# Nanobody edits against Armadillo repeat-containing protein 7

The nanobody covers a mostly helical surface of Armadillo repeat-containing protein 7 from Brachionus (possibly one domain of it), where hydrophobic side chains lie among polar and charged ones. Each effect reported here rests on a model's assessment of the interface, so structures and outcomes alike are computed, not measured.

Target: MFSTPGSLSKRTGKADLNRYAYLKELVQEYKSTNVSIEKKEQVLANLGNFAYDPINYEYFRRLNILDIFMENLLLFQENKNLNLKILHFSIAAICNLCLDPKNRDYLIKNNLANLIPNCLSIQPINENVEIVLNVLTIIVFLTENIEEGSNESVEETKCQILNFKNDRVNFKSLIYELSHSANKRISNLAFLILKNLNLT

Starting nanobody: QVQLQESGGGLVQAGGSLRLSCAVSGITDNSAILYWYRQAPGKQRELVAIILEGLPPKYADSAKGRFTISRDNTKNTVYLQMDNLKPEDTAVYYCNAFYNGQQYWGQGTQVTVSS

The two are predicted to dock like this:
């Protein structure tokens, strides 16, 4: 459930530990030189849980937490230290953070949105449905014109999405294939992306 | 055949609340992308909220913090809870589904917020 103003006030009034300080500790733990893969997974899951609550988005920006998730997508693109759990937690967190237009703008302005469709290179699709759904949903959030008058950011977004790092033709072909998926959640998202990108 | 029917509109004073409902028929799974749109007199139709099963909902800036979209899969119904209503929320509110490559629209329900 998305937080309402009353719900947000109730939650922010209860901390013995400063919310910012706690998130900062999680970031420091994640970045420590000897952190285990299991601990990284735990920290990412915890950070992702805070991403559900919009009250935390400003803290996330001050701590550059979105960069942590995006770095994991870059590592997947480069095939370095691939860990599907870390990728999954990162993409799910990014999906939540993309509810906030400031976070969407950050991705576009820093030319980072092209990392999102690259995650669709994951195989096999039918064993990675949740990752695929989150990726497609982020693309929908980035390409839907939900805000009145939003046009230049959307156009730059389309450019970054279509500039799929390894093969622009491959992105079109992959989305067309996904629009015919037996998984209706996937096919509906893929159809919508084709419509939003004017690729019919 | 996919059909959408909105209800719950009406006249309300500024600061008040309304809950809109959209009964969805003809969709046998939870895969549709569901929306609320609104259209004020003389203005273009604008997106209010999006919901997809299992994923967080997304809101237009004008709706954030005041409106809540939700879905009851047992009743095949989508809701829009509107709190702290303002006169500028006066509009016809439409439910929309994107499903199997097609968009389906309801007939709309009037919401009028008096000052």

Numbering is sequential along each chain, not an antibody scheme. Every variant edits the binder and is compared with the best design so far, initially the starting nanobody.

## 1. P56->I/Y99->E

P56 in CDR2 rests against target N96 and L99, while Y99 in CDR3 grazes target K184 and N188. What do isoleucine and glutamate do here?

Prediction: The variant ranks lower and cannot be placed reliably. Proline may help hold CDR2 in shape.

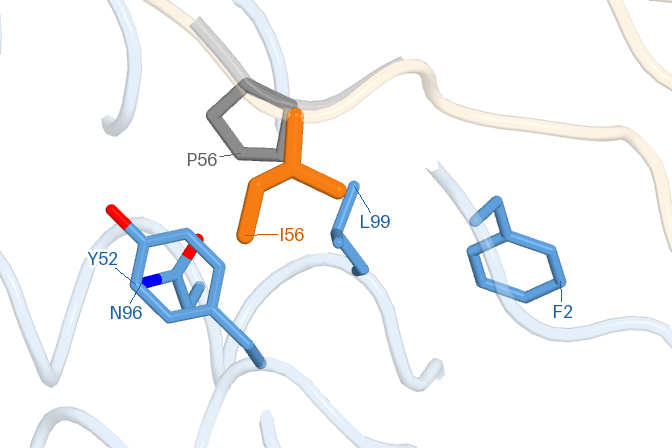
P56->I overlaid on the earlier pose near target Y52, N96 and L99, with the old side chain gray, the new one orange and target residues blue. Only one of the repeated predictions is pictured each time, with dashes for its possible hydrogen bonds; the text counts only contacts that most of the models share.

## 2. D29->A/Q103->D

D29 in CDR1 brushes target K184, and Q103 in CDR3 brushes target K195. What if one loses an acid and the other gains one?

Prediction: The modelled interaction gets weaker, with no trustworthy pose. Such faint original contacts leave the cause unclear.

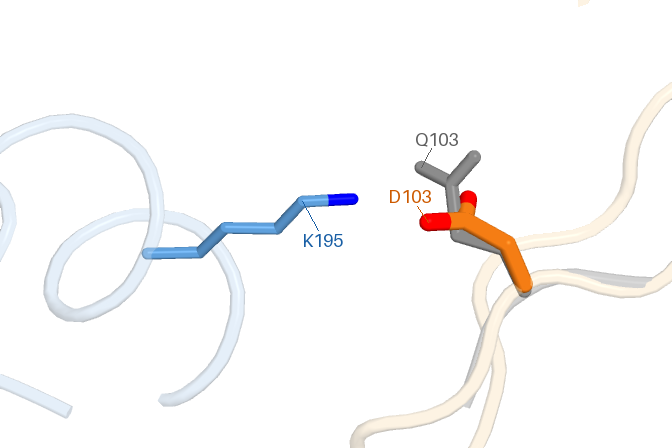
Q103->D overlaid on the earlier pose near target K195.

## 3. K58->W/F98->L

K58 in CDR2 lies against target L99, F141 and I146, hydrogen-bonding to F141's backbone near the like-charged R104. F98 in CDR3 contacts target F191 and L192. How do tryptophan and leucine compare?

Prediction: Predicted binding is reduced, and placement is uncertain. Tryptophan may be too bulky, or leucine too small.

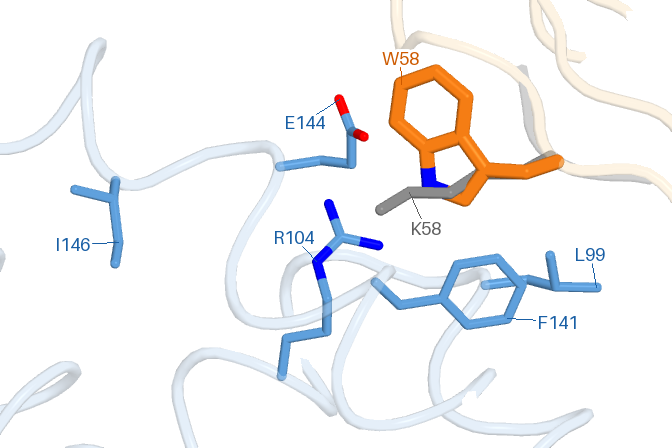
K58->W with target L99, R104, F141 and I146.

## 4. Y35->S/L55->P

Y35 in CDR1 skims target E144 and L192, and L55 in CDR2 leans on target T137. What follows from shortening both?

Prediction: This is expected to be a weaker binder, without a dependable pose. Both edits remove hydrophobic surface, and proline could distort the loop.

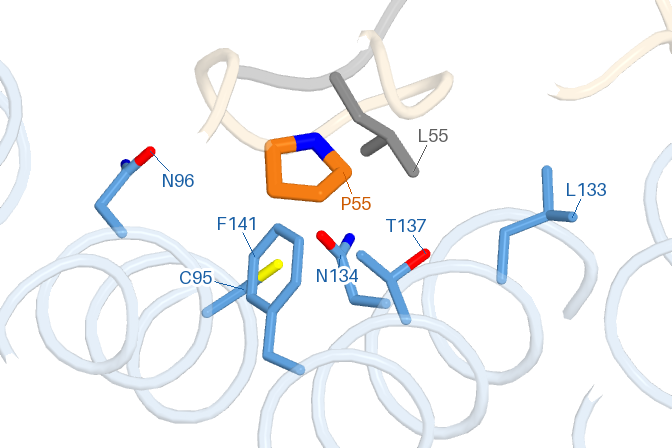
L55->P overlaid on the earlier pose near target L133, N134 and T137.

## 5. L55->D/Y59->E

In CDR2, L55 meets target T137 and Y59 just reaches target I146. Do acids suit these positions?

Prediction: The pair is predicted to be harmful, and no convincing pose emerges. Charges may be costly to bury against these uncharged neighbours.

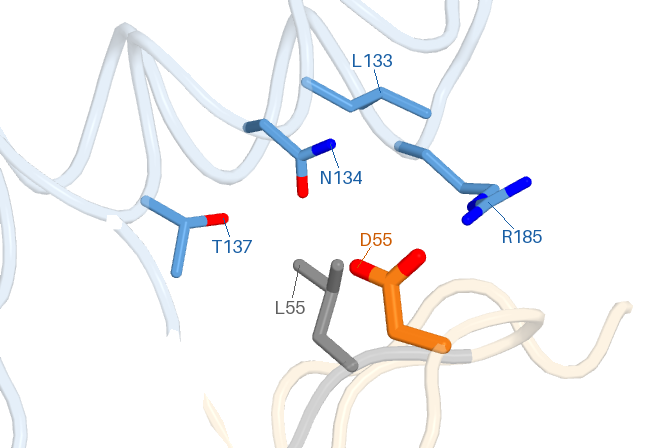
L55->D with target L133, N134, T137 and R185.

## 6. N30->D/K58->R

N30 in CDR1 has no consistent partner, while K58 contacts target L99, F141 and I146. What do aspartate and arginine bring?

Prediction: The variant ranks higher and becomes the best design so far. D30 settles against target R185. R58 contacts target C95, L99 and F141 and hydrogen-bonds to N96, while binder F98 gains a backbone hydrogen bond to target N188. Complementary charge at 30 and arginine's broader hydrogen-bonding tip may both contribute, although binder I33 loses some packing.

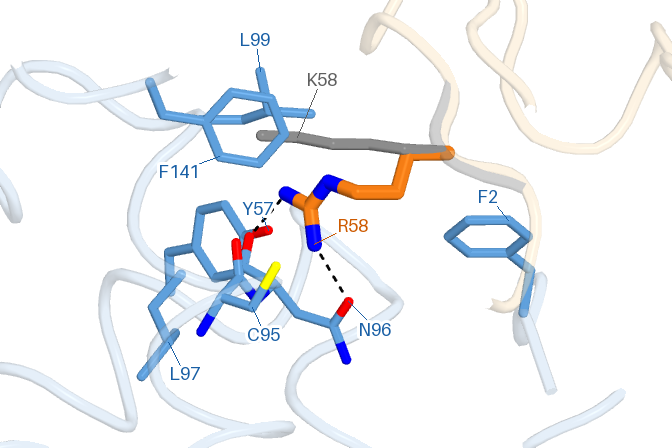
K58->R near target C95, N96, L99 and F141, with the two designs overlaid.

## 7. P57->A/Q103->R

P57 in CDR2 grazes target F2, and Q103 now lacks a regular partner. How do alanine and arginine fare?

Prediction: Predicted binding is greatly improved, and both edits are carried forward. R103 forms a salt bridge with target E144, while A57 only brushes target Y52. The charge pair is a plausible cause, but freeing the CDR2 backbone could also matter.

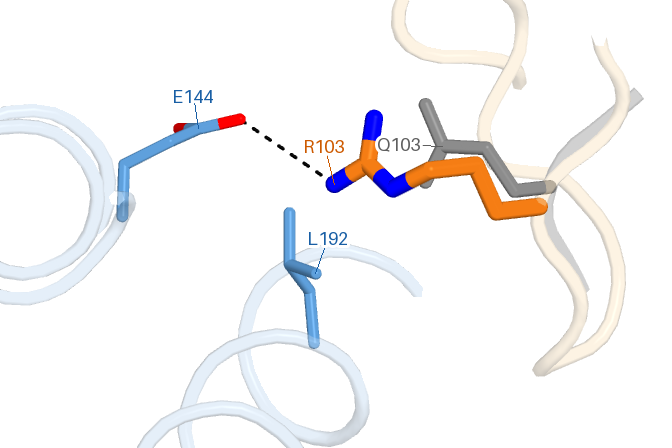
Q103->R with target E144 and L192.

## 8. L55->V/Y99->L

L55 now sits against target L133, and Y99 lightly touches target N188. Will smaller hydrophobic residues serve?

Prediction: The modelled interaction gets much weaker. V55 merely skims target N134 and T137, and L99 of the binder stays marginal. The pose shifts, and binder L52 leaves target R185 and L189. Valine may lack the necessary reach.

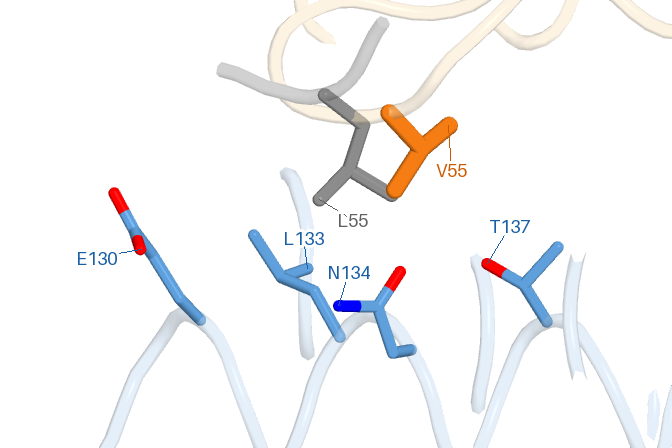
L55->V with target L133, N134 and T137.

## 9. Y59->K/Y99->L

Y59 and Y99 make only glancing contact with target L99 and N188, respectively. What happens without their rings?

Prediction: The variant ranks far lower. Both replacements remain peripheral, but binder R58 loses its packing against target F141. Y99->L has now accompanied two large drops, which casts suspicion on it without isolating it.

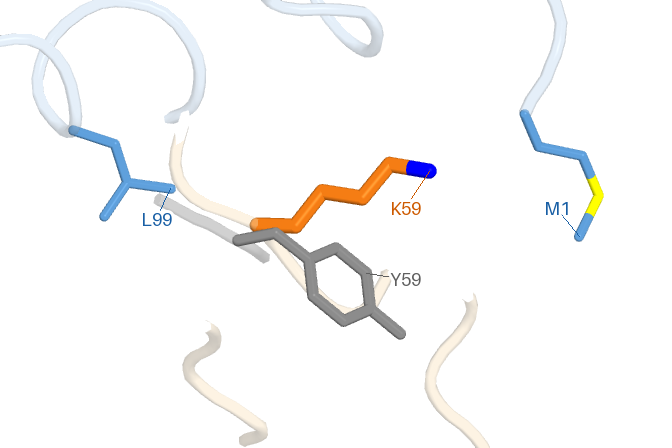
Y59->K with target M1 and L99.

## 10. Y35->K/N100->Q

Y35 grazes target V140, E144 and L192, and N100 in CDR3 makes a backbone hydrogen bond to target N188. What do lysine and glutamine change?

Prediction: Predicted binding is reduced, although K35 forms a salt bridge with target E144 and Q100 keeps the backbone bond. The contacts do not explain the drop.

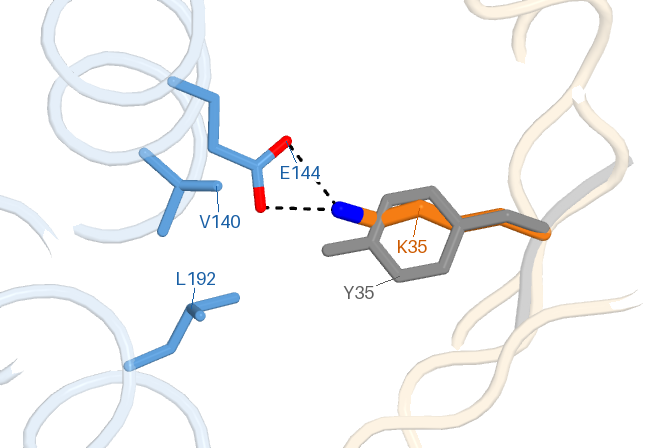
Y35->K with target V140, E144 and L192.

## 11. F98->L/G101->T

F98 lies against target N188, F191, L192 and K195, and G101 in CDR3 makes a backbone hydrogen bond to K195. How do leucine and threonine fit?

Prediction: A much weaker binder is expected, with no reliable placement. Leucine may cover this patch less fully, and threonine may restrict a backbone shape that glycine allows.

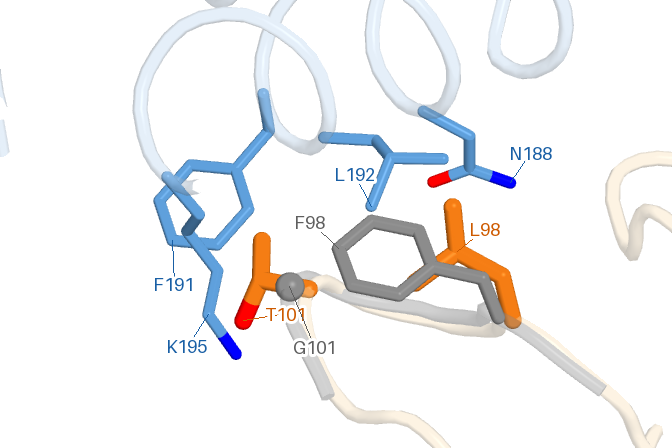
F98->L/G101->T with target N188, F191, L192 and K195.

## 12. I33->V/E53->D

I33 in CDR1 contacts target L189, and E53 in CDR2 makes a backbone hydrogen bond to target R185. What does trimming each by one carbon do?

Prediction: The variant ranks lower. D53 keeps the bond, but V33 meets target L192 instead, and the shifted pose separates binder L55 from target L133. Even small trims may unsettle neighbouring packing.

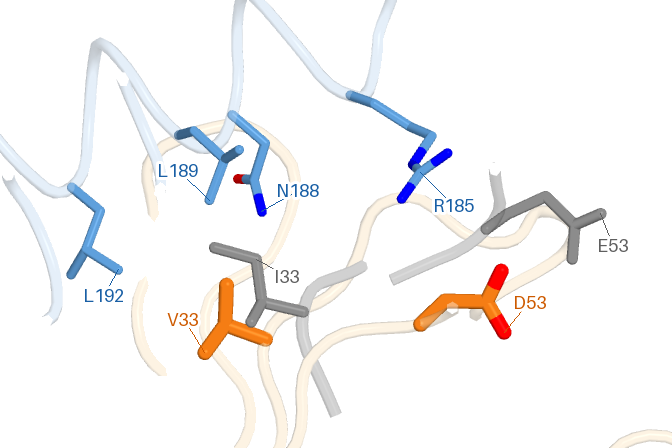
I33->V/E53->D with target R185, L189 and L192.

## 13. E53->D/G101->Q

E53 and G101 form backbone hydrogen bonds with target R185 and K195, respectively. How do aspartate and glutamine behave there?

Prediction: Together they are predicted to be harmful. D53 retains its bond, while Q101 trades the K195 bond for packing against target F191. That trade may be unfavorable, though E53->D could share the blame.

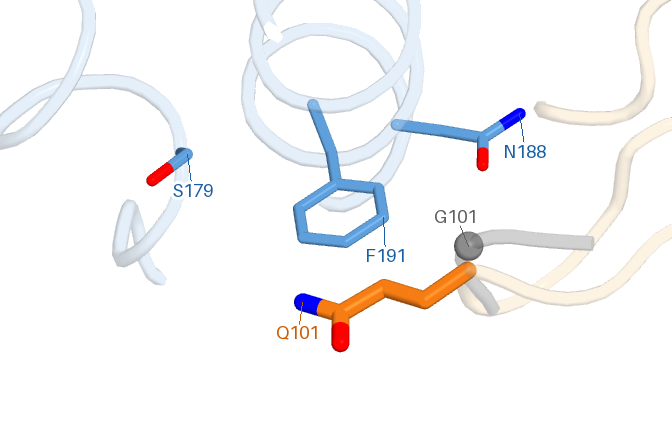
G101->Q with target S179, N188 and F191.

## 14. S31->P/Y99->V

S31 in CDR1 nestles against target K184 and R185, with a backbone hydrogen bond to N188, which Y99 also brushes. What about proline and valine?

Prediction: Predicted binding is sharply reduced, and the pose is unresolved. Proline might disrupt the backbone contact, but the lost tyrosine may also count.

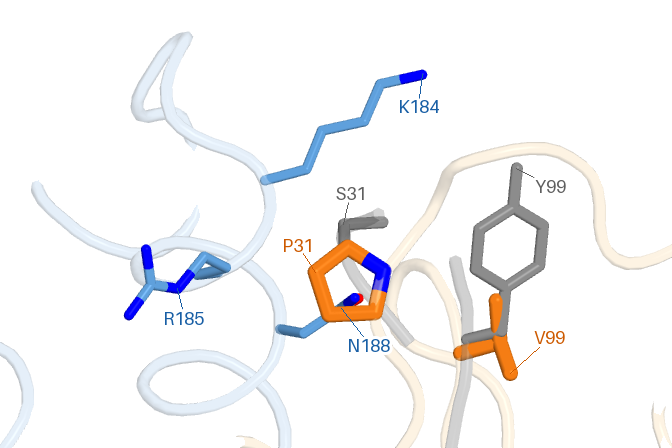
S31->P/Y99->V with target K184, R185 and N188.

## 15. I50->R/Y59->L

I50 in CDR2 rests on target F141, and Y59 skims target L99. What comes of arginine and leucine?

Prediction: The modelled interaction gets far weaker. R50 keeps the F141 contact and pairs with target E144, while binder L59 has no lasting partner. The pose moves, and binder R58 loses its hydrogen bonds to target N96 and N134, which probably outweighs the new salt bridge.

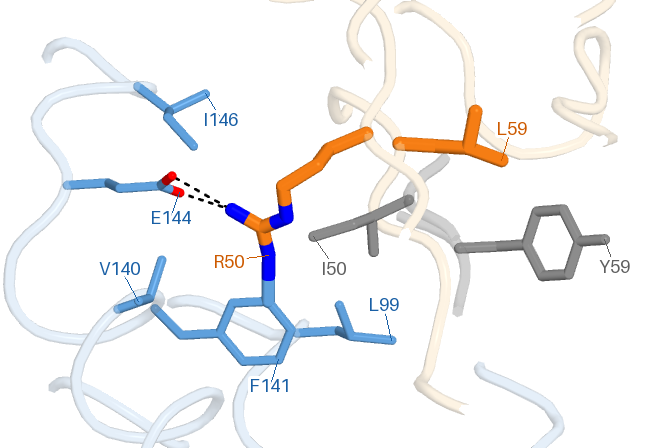
I50->R/Y59->L with target L99, F141 and E144.

## 16. D30->S/Y99->W

D30 lies against target R185, and Y99 grazes target N188. How do a neutral serine and a larger ring compare?

Prediction: The variant ranks lower. S30 scarcely reaches R185, and W99 gains no firmer contact. Losing the acid beside arginine is a plausible cause.

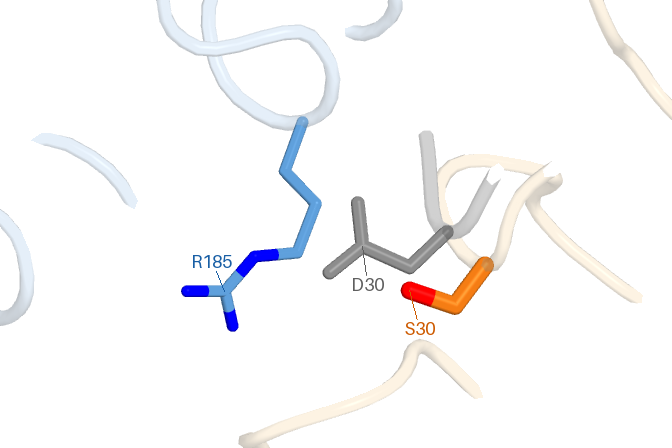
D30->S with target R185.

## 17. P56->I/F98->I

P56 now contacts target Y52, while F98 covers target N188, F191, L192 and K195. Can isoleucine stand in for both?

Prediction: This is expected to be a far weaker binder, and its position is uncertain. Branched isoleucine probably mimics neither proline's rigidity nor phenylalanine's flat face.

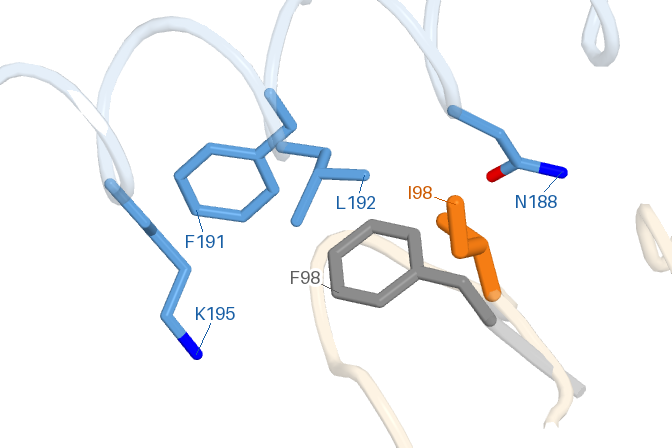
F98->I with target N188, F191, L192 and K195.

## 18. S31->Q/R58->Y

S31 adjoins target K184, R185 and N188. R58 contacts target C95 and F141 and hydrogen-bonds to N96 and N134. What do glutamine and tyrosine offer?

Prediction: The edits are predicted to be very harmful, leaving no credible pose. Glutamine may crowd its site, and tyrosine is unlikely to reproduce arginine's hydrogen bonds.

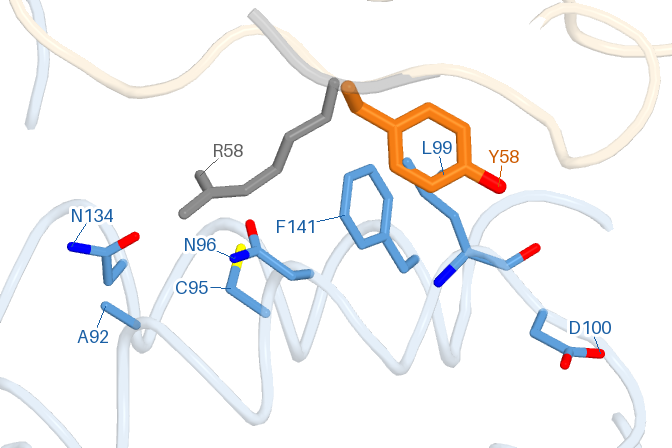
R58->Y overlaid on the earlier pose near target C95, N96, N134 and F141.

## What does this target want from a binder?

The best design overall is variant 7, carrying N30->D/P57->A/K58->R/Q103->R. It ranks far higher than the start, with moderate confidence in its predicted interface.

Final nanobody: QVQLQESGGGLVQAGGSLRLSCAVSGITDDSAILYWYRQAPGKQRELVAIILEGLPARYADSAKGRFTISRDNTKNTVYLQMDNLKPEDTAVYYCNAFYNGQRYWGQGTQVTVSS

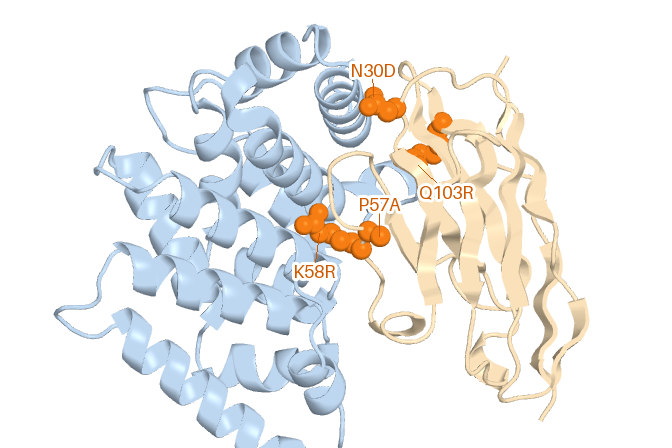
The whole final complex, target pale blue and binder pale orange, with side chains that differ from the start as orange spheres.

Because edits came in pairs, individual preferences are inferred. In CDR1, the predictions favor acids at 29 and 30 beside target K184 and R185, and a small serine at 31. In CDR2, they favor arginine at 58, combining packing against target C95 and F141 with hydrogen bonds to N96 and N134. Hydrophobic binder residues I33, I50, L52 and L55 cover target L189, F141 and L133, while P56 meets target Y52.

In CDR3, the predictions favor phenylalanine at 98 against target F191 and L192, glycine at 101 near target K195, and arginine at 103 paired with target E144.

They argue against aromatics at 58, shortened hydrophobic side chains, and replacing the binder's tyrosines at 35, 59 and 99, however light their contacts. A salt bridge alone is not enough: variants reaching target E144 from binder position 35 or 50 rank lower.